# Designing a minibinder against a COQ9 family protein

The target is a COQ9 family protein from a Geminicoccaceae bacterium.

Target sequence: MQAEEATKMDDTGPGDAADVRRRTKGAIVEAALTHAAFDGWTDDTVLYAAAECEVDSRTARRLFPRGGKDLLAAVDDWLDRRMLRTFDPEALEAMPVRKRIAALVRARFEPLDGHEEAMRRAALAHAMPWAAGSSARRVWRTADRIWEAAGFPDTSADGFSRYSRRGLLVGILASTYLYWLDDRSPNHADSWAFLDRRIDDALKFGRTTAGLTRWLPRLPRGRSGAGASQGRP

Starting binder sequence: DDEEDEEFFRAFFRALQKALIIALKESLEYRREEKKDPEDSDEDDKERKRRRERFRRLAELLFDMFIFAFVAFAAFAAEEEEKKRE

All structures and binding outcomes here are computed predictions, not measurements.

1. Once Gln17Phe + Leu24Trp + Ala77Tyr is introduced, the binder is predicted to bind far more loosely. In the starting design, Gln17 hydrogen-bonds to the backbone of target Ala127, and Leu24 rests against target Ala123 and Leu124. Phenylalanine cannot make that bond and tryptophan may be too bulky, but the variant cannot be placed reliably enough to tell.

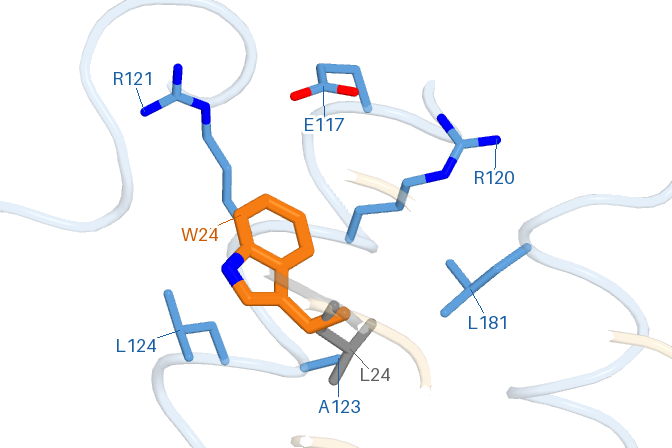
Leu24Trp near target Arg120, Ala123 and Leu124, with the old side chain gray, the new one orange and target residues blue. The close-ups each come from a single predicted structure, whose polar contacts are dashed; the discussion ignores those that don't recur across predictions.

2. What happens to predicted binding with Ala59Met + Glu60Pro + Ile67Leu is that it falls steeply. Ala59 originally nestles among target Leu178, Tyr179 and Phe194. No dependable complex emerges, though methionine could crowd that spot and proline probably distorts the binder's second helix.

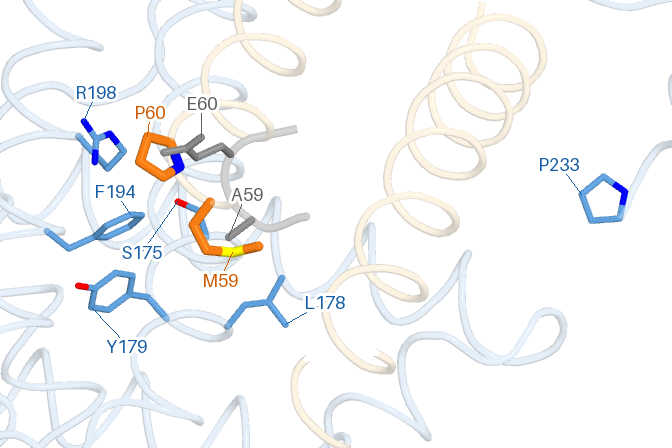
Ala59Met + Glu60Pro near target Leu178, Tyr179, Phe194 and Arg198.

3. Provided Ser27Tyr + Ala74Leu is present, the binder's hold is expected to loosen greatly. Ser27 starts out hydrogen-bonded to target Arg120, while Ala74 has no regular partner. Both side chains grow, but with the variant's placement uncertain, contacts cannot explain the loss.

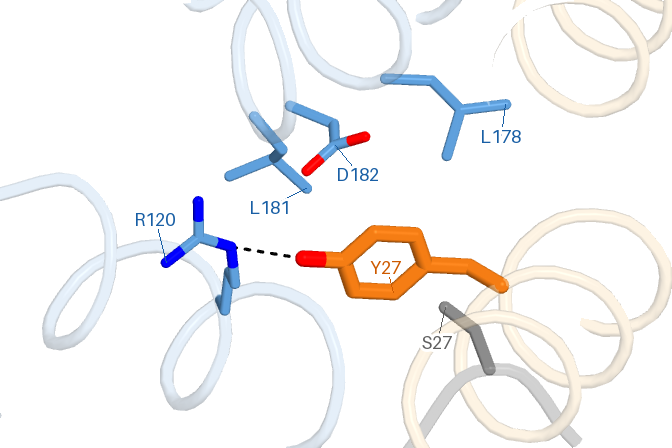
Ser27Tyr beside target Arg120, Leu178, Leu181 and Asp182.

4. With Asp5Trp + Arg52Asn + Phe55Arg + Ala78Ser in place, the binder is predicted to bind more loosely. Phe55 originally covers target Leu178 and Asp182, and Arg52 lies along target Asp182 and Arg184. Losing nonpolar cover there may matter, although the new arrangement is unresolved.

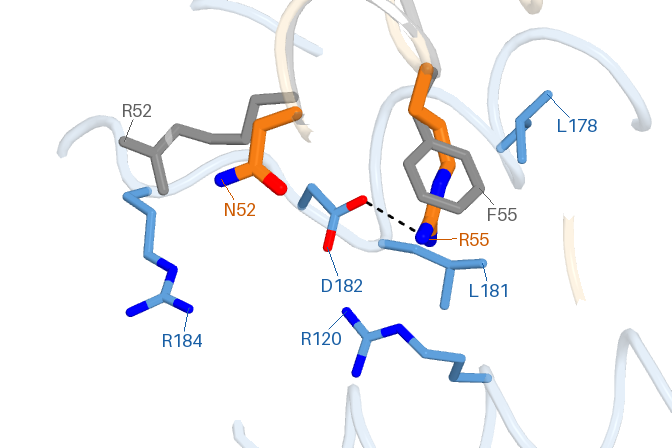
Arg52Asn + Phe55Arg near target Leu178, Asp182 and Arg184.

5. With Leu24Phe + Leu28Met + Arg52Lys + Ile67Lys, predicted binding goes down. Lys52 and Lys67 form salt bridges to target Asp190 and Asp201, respectively. However, the binder shifts, taking Ile21 and Lys25 off target Leu124 and Phe70 off target Tyr163. The new charge pairs apparently do not repay the lost packing.

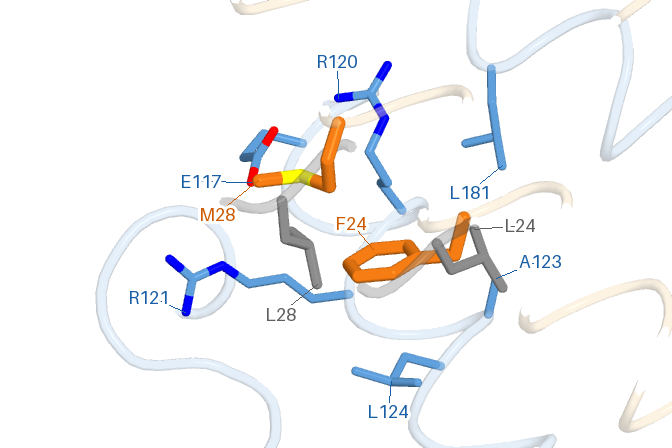
Leu24Phe + Leu28Met near target Arg120, Arg121 and Leu124.

6. Given Leu24Lys + Arg51Met + Glu79Val, the modelled hold loosens sharply. Of the original residues, only Leu24 makes substantial contact, with target Ala123 and Leu124. A charge probably suits that nonpolar patch poorly, though there is no trustworthy structure to confirm it.

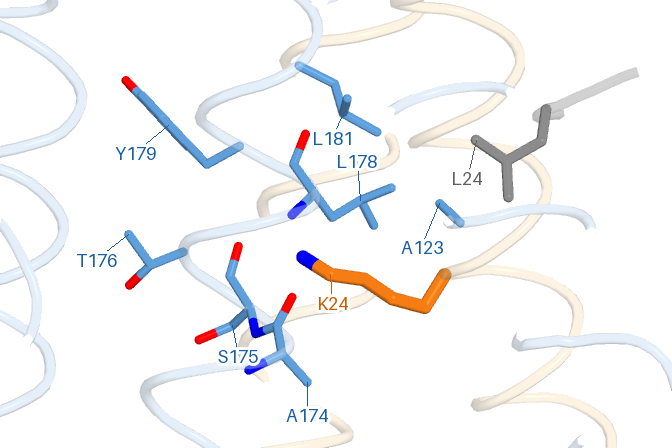
Leu24Lys, with the variant superimposed on the earlier design's pose, near target Ala123, Leu178 and Leu181.

7. Once Leu20Lys + Phe73Tyr + Ala78Ser is introduced, the binder is predicted to bind far more weakly and finds no convincing position. Beforehand, Leu20 touches target Leu178 and Phe73 meets target Tyr163. Lysine at a hydrophobic contact is again a plausible culprit. The starting sequence remains the best design so far.

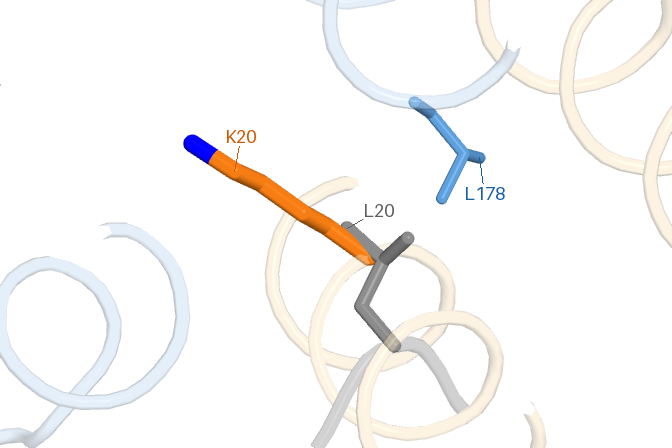
Leu20Lys beside target Leu178.

8. What happens to predicted binding with Phe13Leu + Ser27Tyr + Phe55Ile + Phe66Ile is that it goes up. Tyr27 keeps serine's hydrogen bond to target Arg120, adds one to target Asp182, and lies against target Leu178 and Leu181. The binder shifts: Leu13 gains target Ala136 and Arg137, Ile55 meets target Tyr179, and Phe9 reaches target Trp140, while Ile66 stays over target Val170 and Gly171. Since Tyr27 also features in step 3, its value probably depends on context, perhaps on the smaller residue at binder position 55. All four replacements carry forward.

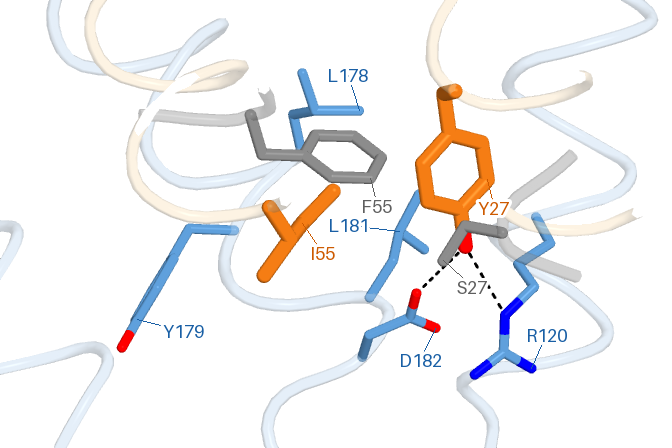
Ser27Tyr + Phe55Ile near target Arg120, Tyr179 and Asp182, with the old binder superimposed on the new pose.

9. Provided Arg48His + Ala74Leu is present, the binder's hold is expected to stay about the same. His48 removes a positive charge near target Arg184 but finds no lasting partner. Position 74 trades target Phe160 for Ser164 and Thr209, and binder Glu6 loses its salt bridge to target Arg137. Gains and losses seem to cancel, and the pair is not kept.

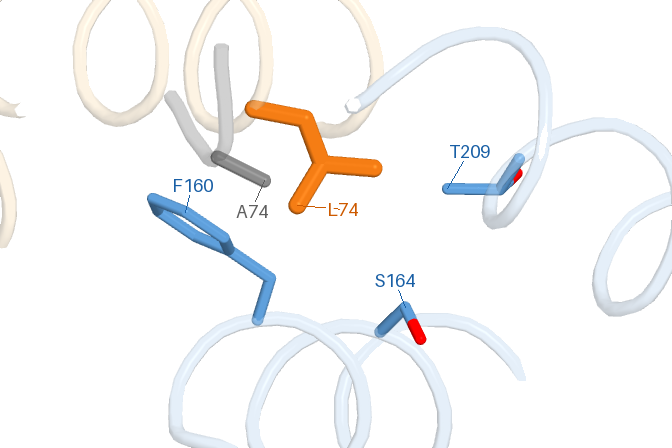
Ala74Leu among target Phe160, Ser164 and Thr209.

10. With Arg52Met + Phe70Val in place, the binder is predicted to bind more tightly. Position 52 gives up a salt bridge to target Asp190, and the flexible methionine instead lies along target Tyr179, Asp182 and Asp183. Val70 keeps target Ser164 and Gly167 but leaves Tyr163. Either replacement could improve the fit, and both join the best design so far.

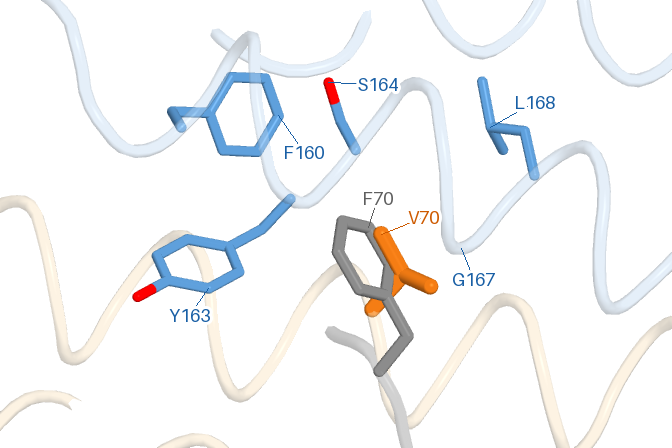
Phe70Val near target Tyr163, Ser164 and Gly167.

11. With Asp5Ile + Phe8Met + Arg48His, predicted binding rises. Ile5 settles against target Tyr163 as position 8 lets go of it. Where Arg48 faced a like charge, His48 now hydrogen-bonds to target Arg184 and the backbone of target Asp182. Binder Asp44 and Glu6 also gain salt bridges to target Arg184 and Arg137, respectively. Histidine makes no such bonds in step 9, so it cannot take sole credit. All three replacements carry forward.

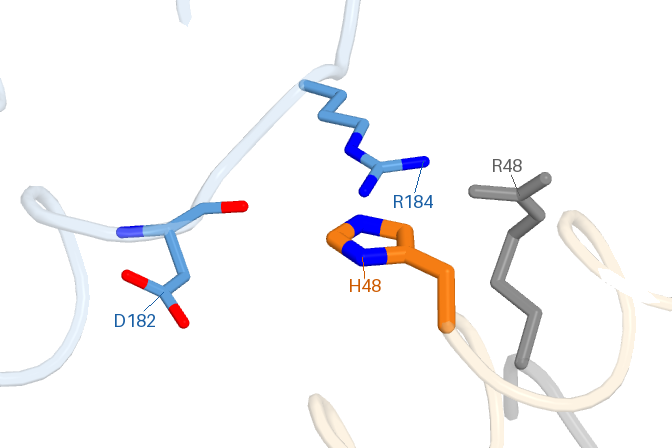
Arg48His beside target Asp182 and Arg184.

12. Given Asp45Glu + Ala77Gly, the modelled hold loosens. Position 45 has no consistent contact in either form. Ala77 presses against target Tyr163, whereas glycine only grazes target Phe160. Removing the methyl group may cost both packing and helix stability.

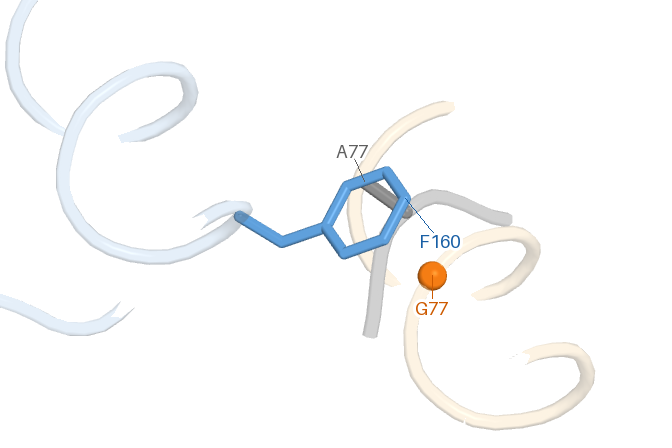
Ala77Gly near target Phe160, with the old binder superimposed on the new pose.

13. Once Phe9Glu + Ala23His + Glu82Ala is introduced, the binder is predicted to bind far more loosely. Like Phe9, Glu9 touches target Trp140, and it even adds a hydrogen bond. But the binder shifts, separating Glu6 from target Arg137 and Leu24 from target Ala123. Neither His23 nor Ala82 engages the target. A carboxylate may be a poor substitute for an aromatic ring beside tryptophan.

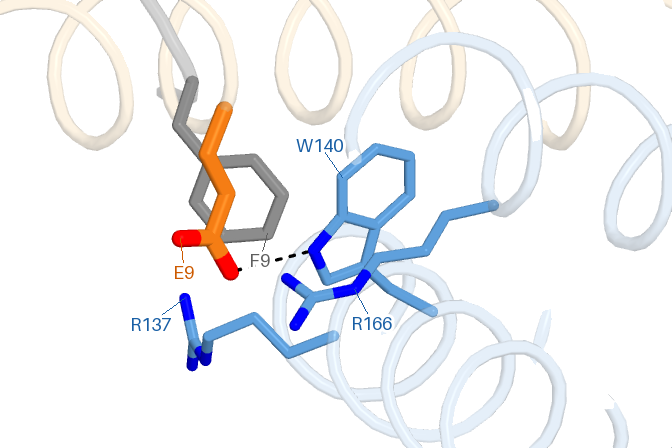
Phe9Glu among target Arg137, Trp140 and Arg166.

14. What happens to predicted binding with Ala77Gly + Glu82Ala is that it drops. Binder positions 77 and 74 both lose target Tyr163, while position 82 stays off the interface. Together with step 12, this points toward glycine as the liability, although it is never tested alone.

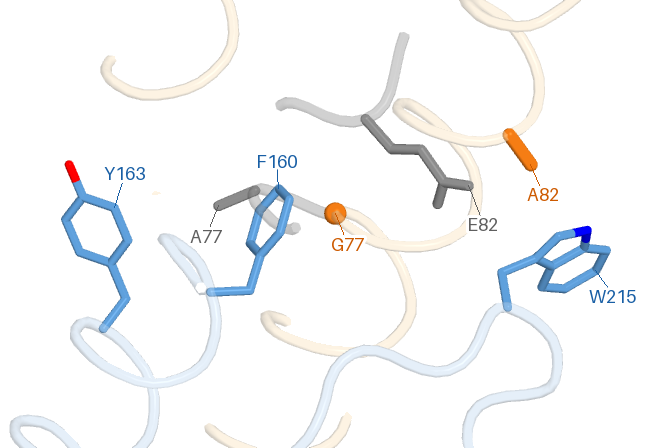
Ala77Gly + Glu82Ala with target Phe160, Tyr163 and Trp215.

15. Provided Glu6Gln + Leu13Ala + Ile66Leu is present, the binder's hold is expected to remain much as it is. Gln6 loses the salt bridge to target Arg137, Ala13 merely brushes the surface, and Leu66 keeps target Gly171 but not Val170. New hydrogen bonds from binder Gln17 to the backbone of target His126 and Ala127 may compensate. The best design so far is unchanged.

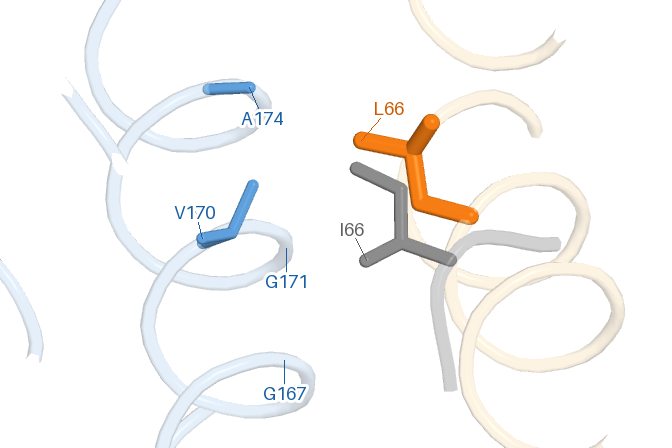
Ile66Leu near target Val170, Gly171 and Ala174.

16. With Phe9Glu + Gln17Ala in place, the binder is predicted to bind more loosely. Ala17 retains glutamine's contact with target Ala132. Glu9 hydrogen-bonds to target Trp140 but now leans on target Tyr163, while binder Phe73 loses target Trp140 and Glu6 loses its salt bridge. As in step 13, a polar bond seems not to make up for aromatic packing.

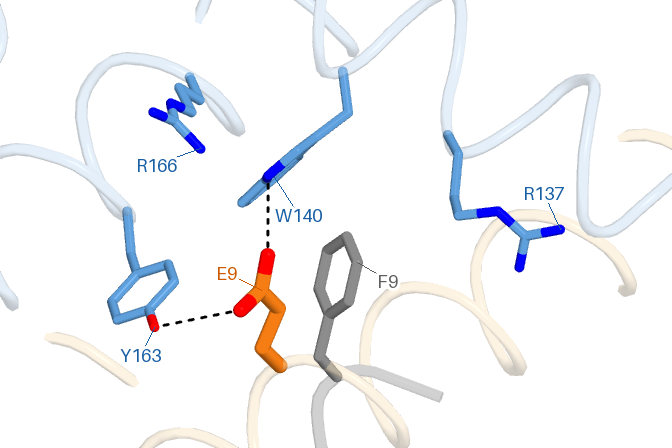
Phe9Glu near target Arg137, Trp140 and Tyr163.

The best design overall comes from step 11 and carries Asp5Ile + Phe8Met + Phe13Leu + Ser27Tyr + Arg48His + Arg52Met + Phe55Ile + Phe66Ile + Phe70Val. It is predicted to bind far better than the start, with a confidently modelled interface.

Final binder sequence: DDEEIEEMFRAFLRALQKALIIALKEYLEYRREEKKDPEDSDEDDKEHKRRMERIRRLAELLFDMIIFAVVAFAAFAAEEEEKKRE

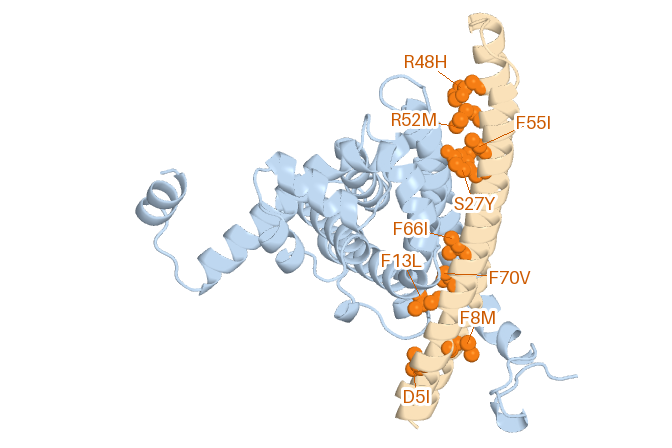
The whole final complex, with the target pale blue, the binder pale orange and side chains that differ from the start as orange spheres.

Against this target, the predictions favor two helices presenting a long hydrophobic face, although the replacements come in groups, so individual preferences are inferences. At one end, aromatic Phe9, Phe12 and Phe73 gather around target Trp140, while nonpolar Ile5 and Ala77 meet target Tyr163. The middle is mostly aliphatic: Leu24 against target Ala123 and Leu124, Met52 and Ile55 against target Tyr179, little Ala59 against target Leu178 and Phe194, and Ile67 against target Leu168 and Phe205. Compact Ile66 and Val70 cover target Gly171 and Gly167.

At the other end, the predictions favor hydrogen-bonding rings where the surrounding fit allows: Tyr27 between target Arg120 and Asp182, and His48 beside target Arg184, which also pairs with the binder's acidic Glu34 and Asp44. They argue against charges at binder positions 9, 20, 24, 55 and 67, and against proline at 60 or glycine at 77 in the second helix. An added salt bridge or hydrogen bond is no assurance of tighter predicted binding when it comes at the expense of packing.